The surface this nanobody covers on its target, a DUF934 domain-containing protein from Acetobacter, is a patchwork of helix, loop and strand, where exposed backbone lies alongside both polar and hydrophobic side chains.

Target sequence: MPLVDQNGRPVRETWQATDIPPASGHNLLLPFQVARDMSPTELTRIAPIGLRVDGNTAFDQIVPILAYVGMVVISFPSFRDGRGFTLATTLRRHGFSGELRASGSILPDQLAALRQCGFSSIETPPAHPPAQWQAAASSFSEARPLLKHLLAQRSSVK

Starting nanobody: QVQLQESGGGLVQAGGSLRLSCAVSGIYDDVMQQYWYRQAPGKQRELVAIIPPGVKLSYADSAKGRFTISRDNTKNTVYLQMDNLKPEDTAVYYCNALKHHYSYWGQGTQVTVSS

The two are predicted to dock like this:
Amino acid sequence: MPLVDQNGRPVRETWQATDIPPASGHNLLLPFQVARDMSPTELTRIAPIGLRVDGNTAFDQIVPILAYVGMVVISFPSFRDGRGFTLATTLRRHGFSGELRASGSILPDQLAALRQCGFSSIETPPAHPPAQWQAAASSFSEARPLLKHLLAQRSSVK
Amino acid sequence: QVQLQESGGGLVQAGGSLRLSCAVSGIYDDVMQQYWYRQAPGKQRELVAIIPPGVKLSYADSAKGRFTISRDNTKNTVYLQMDNLKPEDTAVYYCNALKHHYSYWGQGTQVTVSS
């Protein structure tokens, strides 16, 4: 599935999905249930990992392994399910700085809410290809051009 | 642009200690997750220490109980305290920070432990 960032721009996939973690590797995307059962020694050998979670996965279940995690993919079973937004917000408030990716039953109309909750990438569903997400991003990004410019200038420390 | 610079490596006798530093500069939106890795010649890179998300200033044990990671947010610097060093700890040590879909790495600092 094509990936876009929170501004609808293409993102290169760097994660490899697997249901069975190998003894070594990196950037492996695992189902939460698989990663949850791994020991700290096993997680250390393959960190950083990605986690695939859904609306039934509570933040407290993720906390014990979150230190090894560089990406969380939150699957939305329905565009009406708000639990994925709450989980994303909770992860960011806890200090998770990696990639938060939205997947599943999501609509471009939700892009502003996804960004506000801290999502940084989107697995675009076939019904809503990347162009729709880019269009959605353009419709609201015009409201804050000066702030974005000022923040970009702070990165010139060298 | 986020930049990481390691320092504090060098030659030390077995049983000795070193403290590595990782200075972080560039864009700061939030506290980034930070890690120390090491890579010895001919071996795969391995994770040595983690600052968990949500930790502002703390100490955490390393994978083997001899290493402690900490962070000074006022200096945007992460430290790796390495005690009771052994020749097997000889490696290039790298710090790493994660921000969204970006992964930032320093150039590495050499640690050599003589017997």

Residues are numbered sequentially along each chain, not by an antibody scheme. All structures and changes in binding described here are computed, and none has been confirmed by measurement. Every mutation is in the nanobody, and each design is built on and compared with the incumbent, the best design so far.

## Design 1: Arginine in CDR3

What does L98->R do to the starting design? It underperforms badly in silico. The original leucine hydrogen bonds through its backbone to target S97. With arginine, no reliable binding pose emerges, so there are no new contacts to explain the result. The starting design remains the incumbent.

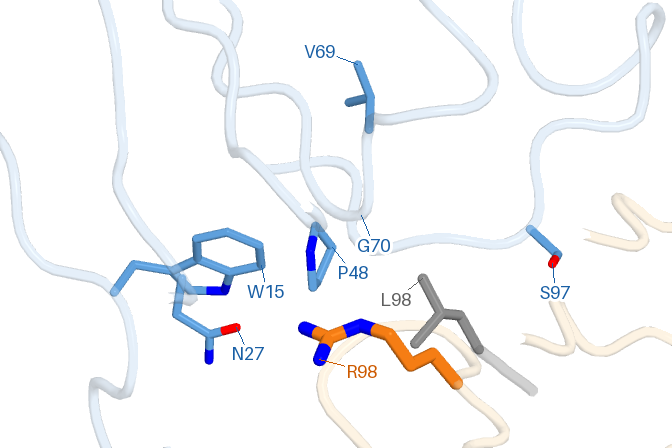
L98->R is shown near target N27, P48 and S97, with the old side chain gray, the new one orange and target residues blue. Here and below, any dashes link polar atoms that lie close in one sampled model; a bond that most other predictions lack is treated as absent in the text.

## Design 2: An acid in CDR1

How does Q33->D fare? It is expected to hurt severely and is dropped. The binder's Q33 hydrogen bonds to the backbone of target V69 and S97 and rests against F96. The variant cannot be placed with confidence. Aspartate is shorter, charged and lacks glutamine's donor group, so it plausibly cannot serve the same backbone.

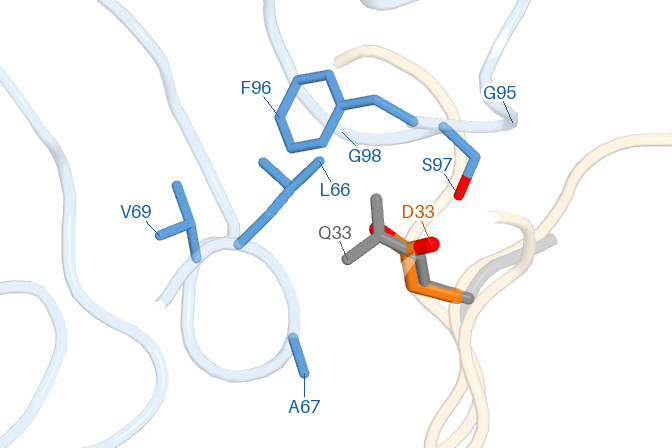
Q33->D is laid onto the earlier design's pose, near target V69, F96 and S97.

## Design 3: Opposite charges in CDR2 and CDR3

What comes of S58->K + H100->E? The pair is expected to make little difference, and the incumbent stays. Lysine only grazes target A67 and Y68, where serine had no steady contact. Glutamate keeps histidine's backbone pairing with target S97 and E99 and its packing on S120, and adds a hydrogen bond to target Q6. Either both changes matter little or they offset each other.

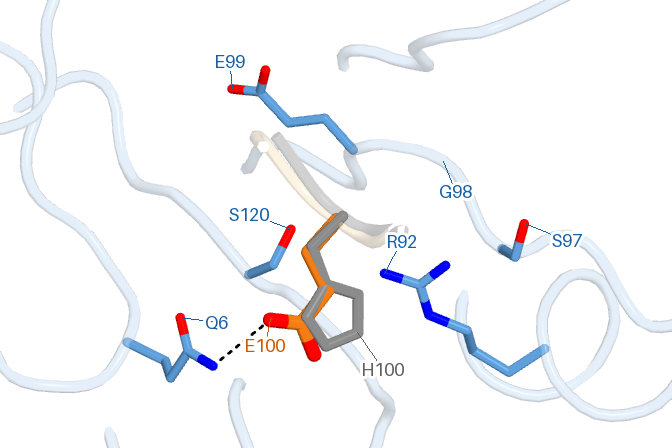
H100->E is shown with target Q6, S97, E99 and S120.

## Design 4: An amide at 101

Does H101->Q change the picture? Yes, it outperforms the starting design in silico and becomes the incumbent. Histidine lay against target V11 and E99. Glutamine keeps the E99 contact and hydrogen bonds to target S120, which suggests that a flexible amide fits this polar spot better than the ring does.

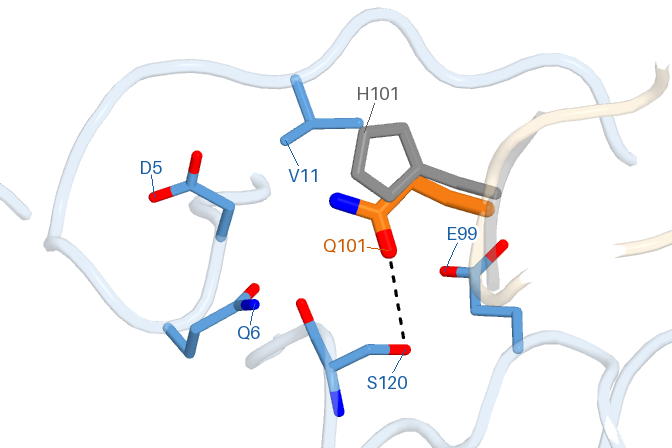
H101->Q is shown with target V11, E99 and S120.

## Design 5: Positions 52 and 100

What about P52->N + H100->E? Together they are expected to help, and both are carried forward. In CDR2, proline merely touched target A67, whereas asparagine hydrogen bonds to its backbone. Glutamate again reaches target Q6. Nearby, binder Q33 gains a bond to the backbone of target G98 and binder V55 settles against target L66, though binder I50 leaves target A67. The added polar contacts may explain the gain, but neither mutation is tested alone.

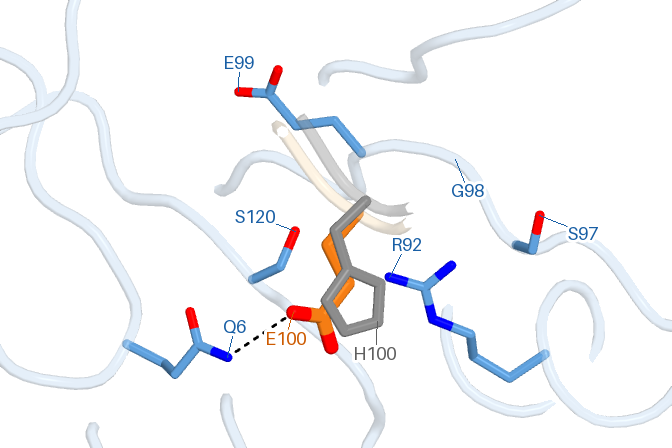
H100->E is shown among target Q6, R92, S97, E99 and S120.

## Design 6: Positions 55 and 101

How does V55->D + Q101->L compare? It underperforms in silico and is set aside. Valine in CDR2 covered target L66 and A67, while aspartate finds no lasting partner, as might be expected of a charge beside a hydrophobic patch. Leucine preserves the packing at 101 but gives up the hydrogen bonds glutamine makes in the incumbent to target Q6 and S120. Binder N52 also loses its bond to target A67.

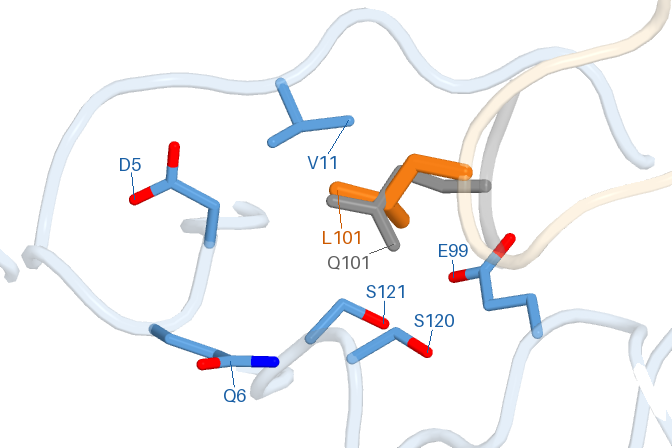
Q101->L is shown with target Q6, V11, E99 and S120.

## Design 7: Aspartate 33 in a new background

With the current incumbent as its base, what does Q33->D do? It is expected to hurt greatly, so glutamine stays. Aspartate bonds to target S97, but the links to the backbone of V69 and G98 and the packing on F96 vanish. Binder N52, P53 and V55 lose contacts as well, suggesting that Q33 helps seat CDR2.

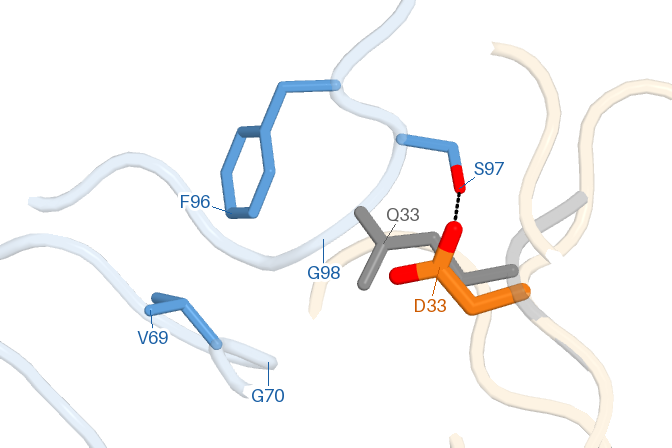
Q33->D is shown with target V69, F96, S97 and G98.

## Design 8: Larger side chains in CDR2

What follows from P53->Q + V55->L? The design underperforms the incumbent in silico. Glutamine rests on target G95 as proline did, but leucine loses valine's hold on target L66 and A67, and binder Q33 slips off target F96. Being hydrophobic may not be enough at 55, although the loss of a rigid proline could also be responsible.

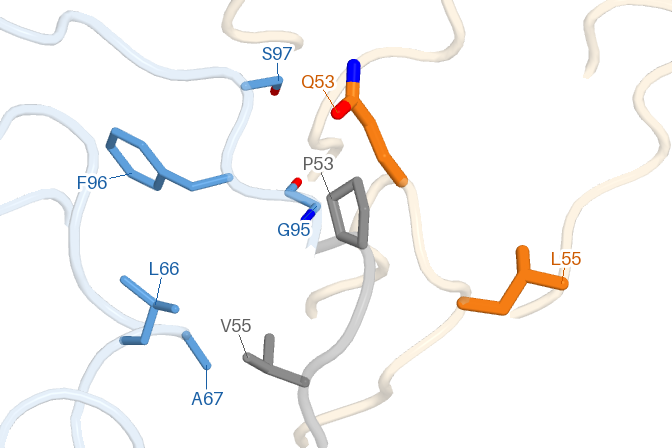
P53->Q + V55->L is shown with target L66, A67 and G95.

## Design 9: Changes in all three loops

Where does D30->S + P53->V + E100->D + Q101->L land? This combination is expected to hurt and is not kept. Position 30 has no steady contact either way, and valine only brushes target H94 and G95. Aspartate trades the bond to target Q6 for a salt bridge with R92 and a bond to S120, while leucine forfeits glutamine's hydrogen bonds. Binder Q33 and N52 also lose bonds to the target backbone, and the salt bridge apparently does not compensate.

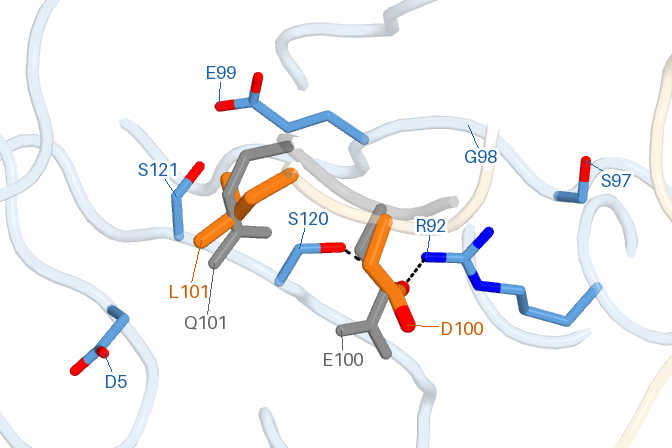
E100->D + Q101->L is shown with target R92, S97, E99 and S120.

## Design 10: CDR1 and CDR3 together

What is the effect of Q33->E + Y35->N + L98->I + E100->K? It underperforms by a wide margin in silico. No dependable pose is found. The mutations remove the amide at 33, alter the leucine touching target P48 and reverse the charge that bonded to target Q6. Any of these could contribute.

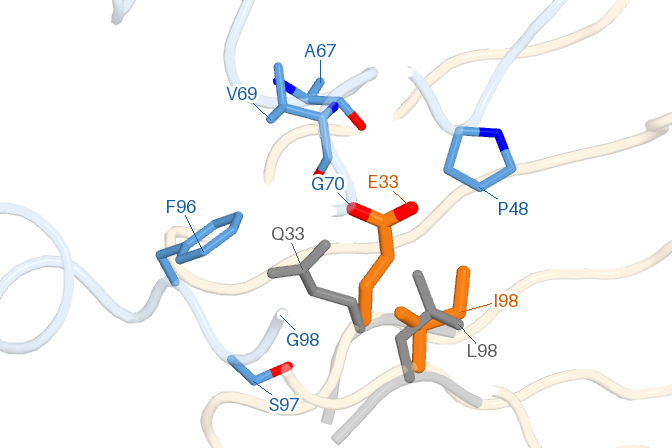
Q33->E + L98->I is laid onto the earlier design's pose, near target P48, V69 and S97.

## Design 11: Basic residues in CDR1

How does the binder take Y28->H + Q33->R? The pair is expected to hurt heavily and is discarded. Its pose is too uncertain to interpret. Because binder Y28 had no steady contact, suspicion falls on position 33, where arginine may be too bulky to fit against the target backbone.

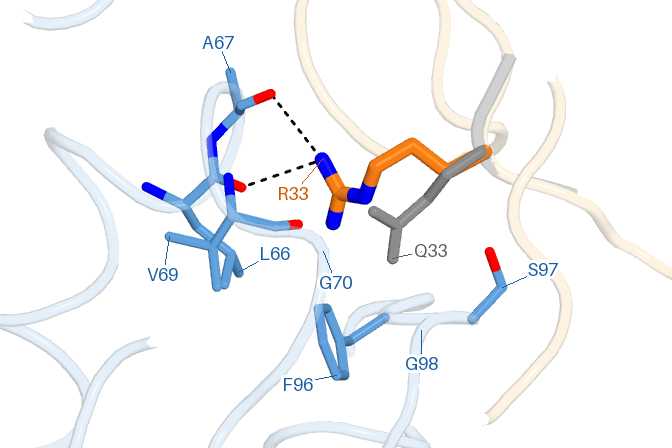
Q33->R is shown near target V69, F96, S97 and G98.

## Design 12: Positions 33 and 53

And Q33->N + P53->I? This design falls far short of the incumbent in silico. Isoleucine keeps proline's contact with target G95. Asparagine still bonds to target S97 and the backbone of V69, but misses G98 and no longer packs on F96. Glutamine's length may therefore matter as well as its amide, though the accompanying mutation leaves that uncertain.

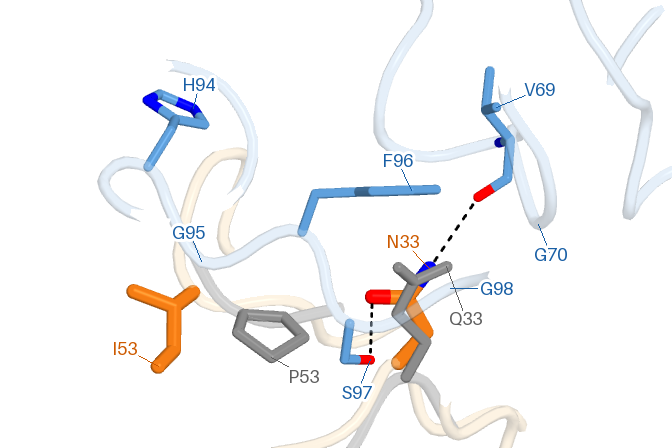
Q33->N + P53->I is shown with target V69, G95, F96 and S97.

## Design 13: Position 58 and CDR3

What happens with S58->T + L98->R + K99->H + Y102->D? The set outperforms the incumbent in silico, and all four mutations are carried forward. Arginine keeps leucine's packing on target P48 and hydrogen bonds to target N27. Threonine stays against target Y68 without serine's hydrogen bond, and positions 99 and 102 have little contact before or after. Binder V31 gains a backbone bond to target S97, while binder Q33 loses touch with target F96 and G98.

No single mutation can be credited. L98->R alone did badly in the starting design, so its effect appears to depend on the surrounding residues.

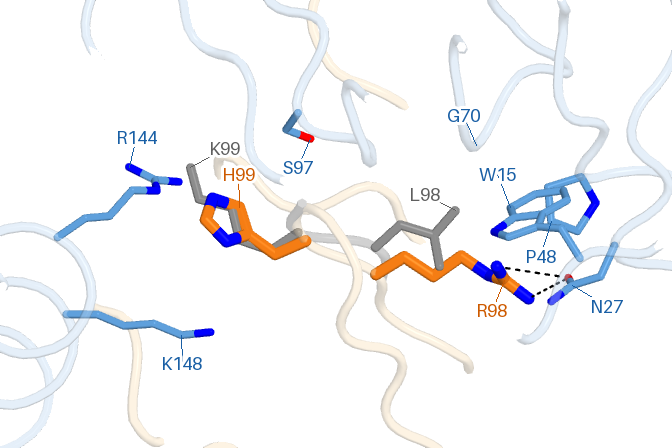
L98->R + K99->H is shown with target N27, P48 and S97.

## Design 14: Leucine 101 alone

What does Q101->L do by itself? It performs about as well as the incumbent in silico, and glutamine is retained. Leucine packs on target V11, E99 and S120 but cannot hydrogen bond to Q6 or S120. Binder E100 gains a salt bridge with target R92 and a bond to S120, while losing its backbone pairing with target E99. These exchanges may balance out, hinting that the other mutations mattered more in designs 6 and 9.

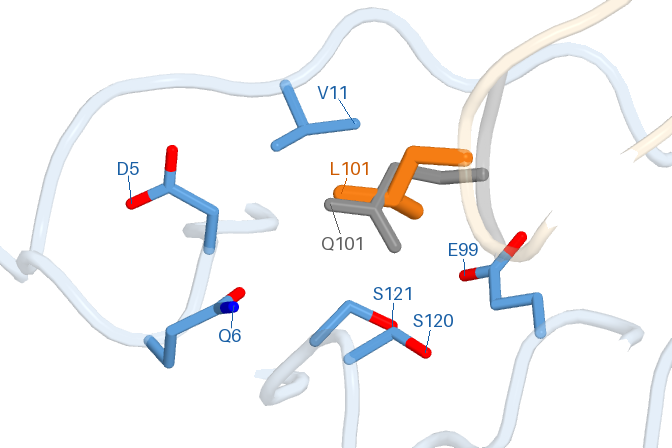
Q101->L is shown beside target Q6, V11, E99 and S120.

## Design 15: Positions 33 and 101

How does Q33->D + Q101->L turn out? It is expected to hurt substantially and is dropped. Aspartate keeps only a bond to target S97, the pose shifts, and binder V31, N52 and P53 lose their contacts. Position 101 packs as in design 14, where leucine alone was neutral, so aspartate is the likely cause.

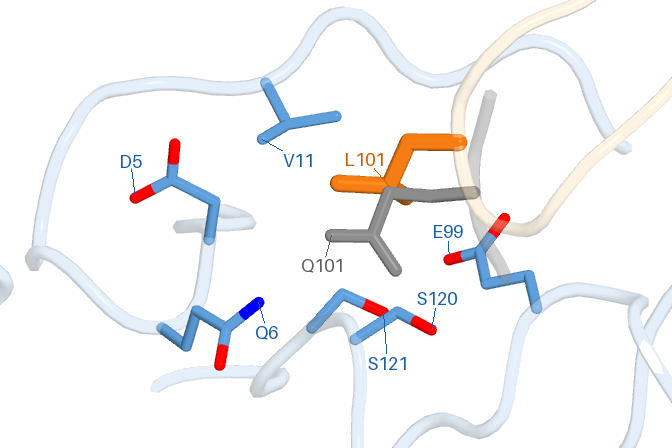
Q101->L is shown with target D5, Q6, V11, E99 and S120.

## Design 16: Positions 33 and 58

What does Q33->D + T58->K bring? It underperforms sharply in silico. Lysine lies across target A67 as well as Y68, but aspartate again lets go of the target V69 backbone, and binder V31, N52 and P53 again lose contacts. The repeated pattern points to position 33.

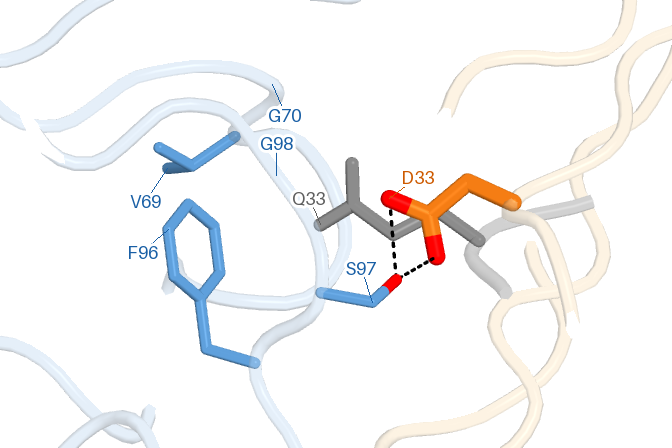
Q33->D is shown beside target V69, G70, F96 and S97.

## Design 17: Moving a lysine in CDR2

Does K56->V + T58->K alter the outlook? Yes, it is expected to hurt, and the incumbent stands. Position 56 only skims target A67 with either residue, and lysine 58 extends threonine's packing from target Y68 to A67. Binder Q33 loosens from target S97, however, and binder P53 leaves target G95. The local contacts do not explain these more distant losses.

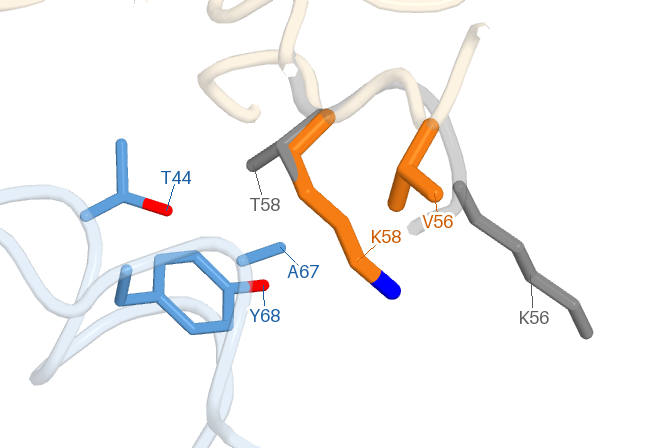
K56->V + T58->K is shown with target T44, A67 and Y68.

## Design 18: Both ends of CDR1

What results from G26->R + Y35->L? The design underperforms markedly in silico. Glycine was just within reach of target A152, and arginine finds no steady partner. Leucine loses tyrosine's packing on target P48. The pose shifts, parting binder Y37 from target A47 and binder I50 from target Y68. The aromatic ring may act as a support, though replacing a flexible glycine could also distort the loop.

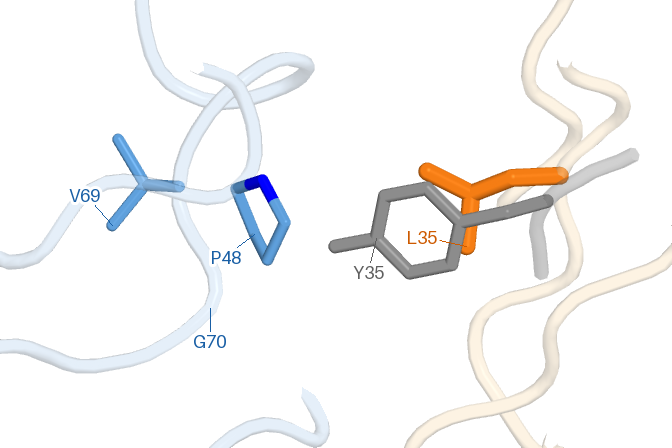
Y35->L is shown with target P48, V69 and G70.

## The final design

Design 13 is the overall best and far outperforms the starting nanobody in silico, with a confidently modelled interface. It carries P52->N + S58->T + L98->R + K99->H + H100->E + H101->Q + Y102->D.

Final sequence: QVQLQESGGGLVQAGGSLRLSCAVSGIYDDVMQQYWYRQAPGKQRELVAIINPGVKLTYADSAKGRFTISRDNTKNTVYLQMDNLKPEDTAVYYCNARHEQDSYWGQGTQVTVSS

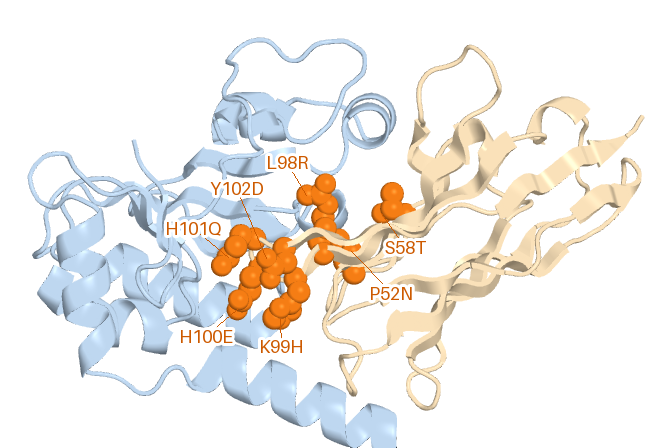
The final complex is shown with the target pale blue, the binder pale orange and the side chains that differ from the start as orange spheres.

## What this target wants

Above all, the predictions favor glutamine at binder position 33, bonding to the backbone of target V69 and packing on S97. Aspartate there is expected to hurt severely, and designs containing glutamate, arginine or asparagine at 33 do similarly badly, though each has other mutations too.

In CDR3, they favor backbone pairing between position 100 and target S97 and E99, with glutamate reaching Q6. Glutamine at 101 is preferred to histidine, and leucine is tolerated in the final background. Arginine at 98 can engage target N27 and P48, but is supported only alongside the other mutations.

In CDR2, the favored design places an amide at 52 against the backbone of target A67, proline at 53 on G95, valine at 55 on L66 and A67, and I50 and T58 against target Y68. Binder Y35 covers target P48, while framework Y37, L47 and D61 meet target A47, T44 and T41. The evidence for these positions comes from combined mutations or contacts alone.

The predictions argue against replacing Q33 and, less firmly, against an acid or a longer side chain at 55, lysine at 58, or removing the ring at 35. An added salt bridge or extra packing is not expected to make up for loosening the binder's hold on the target's exposed backbone.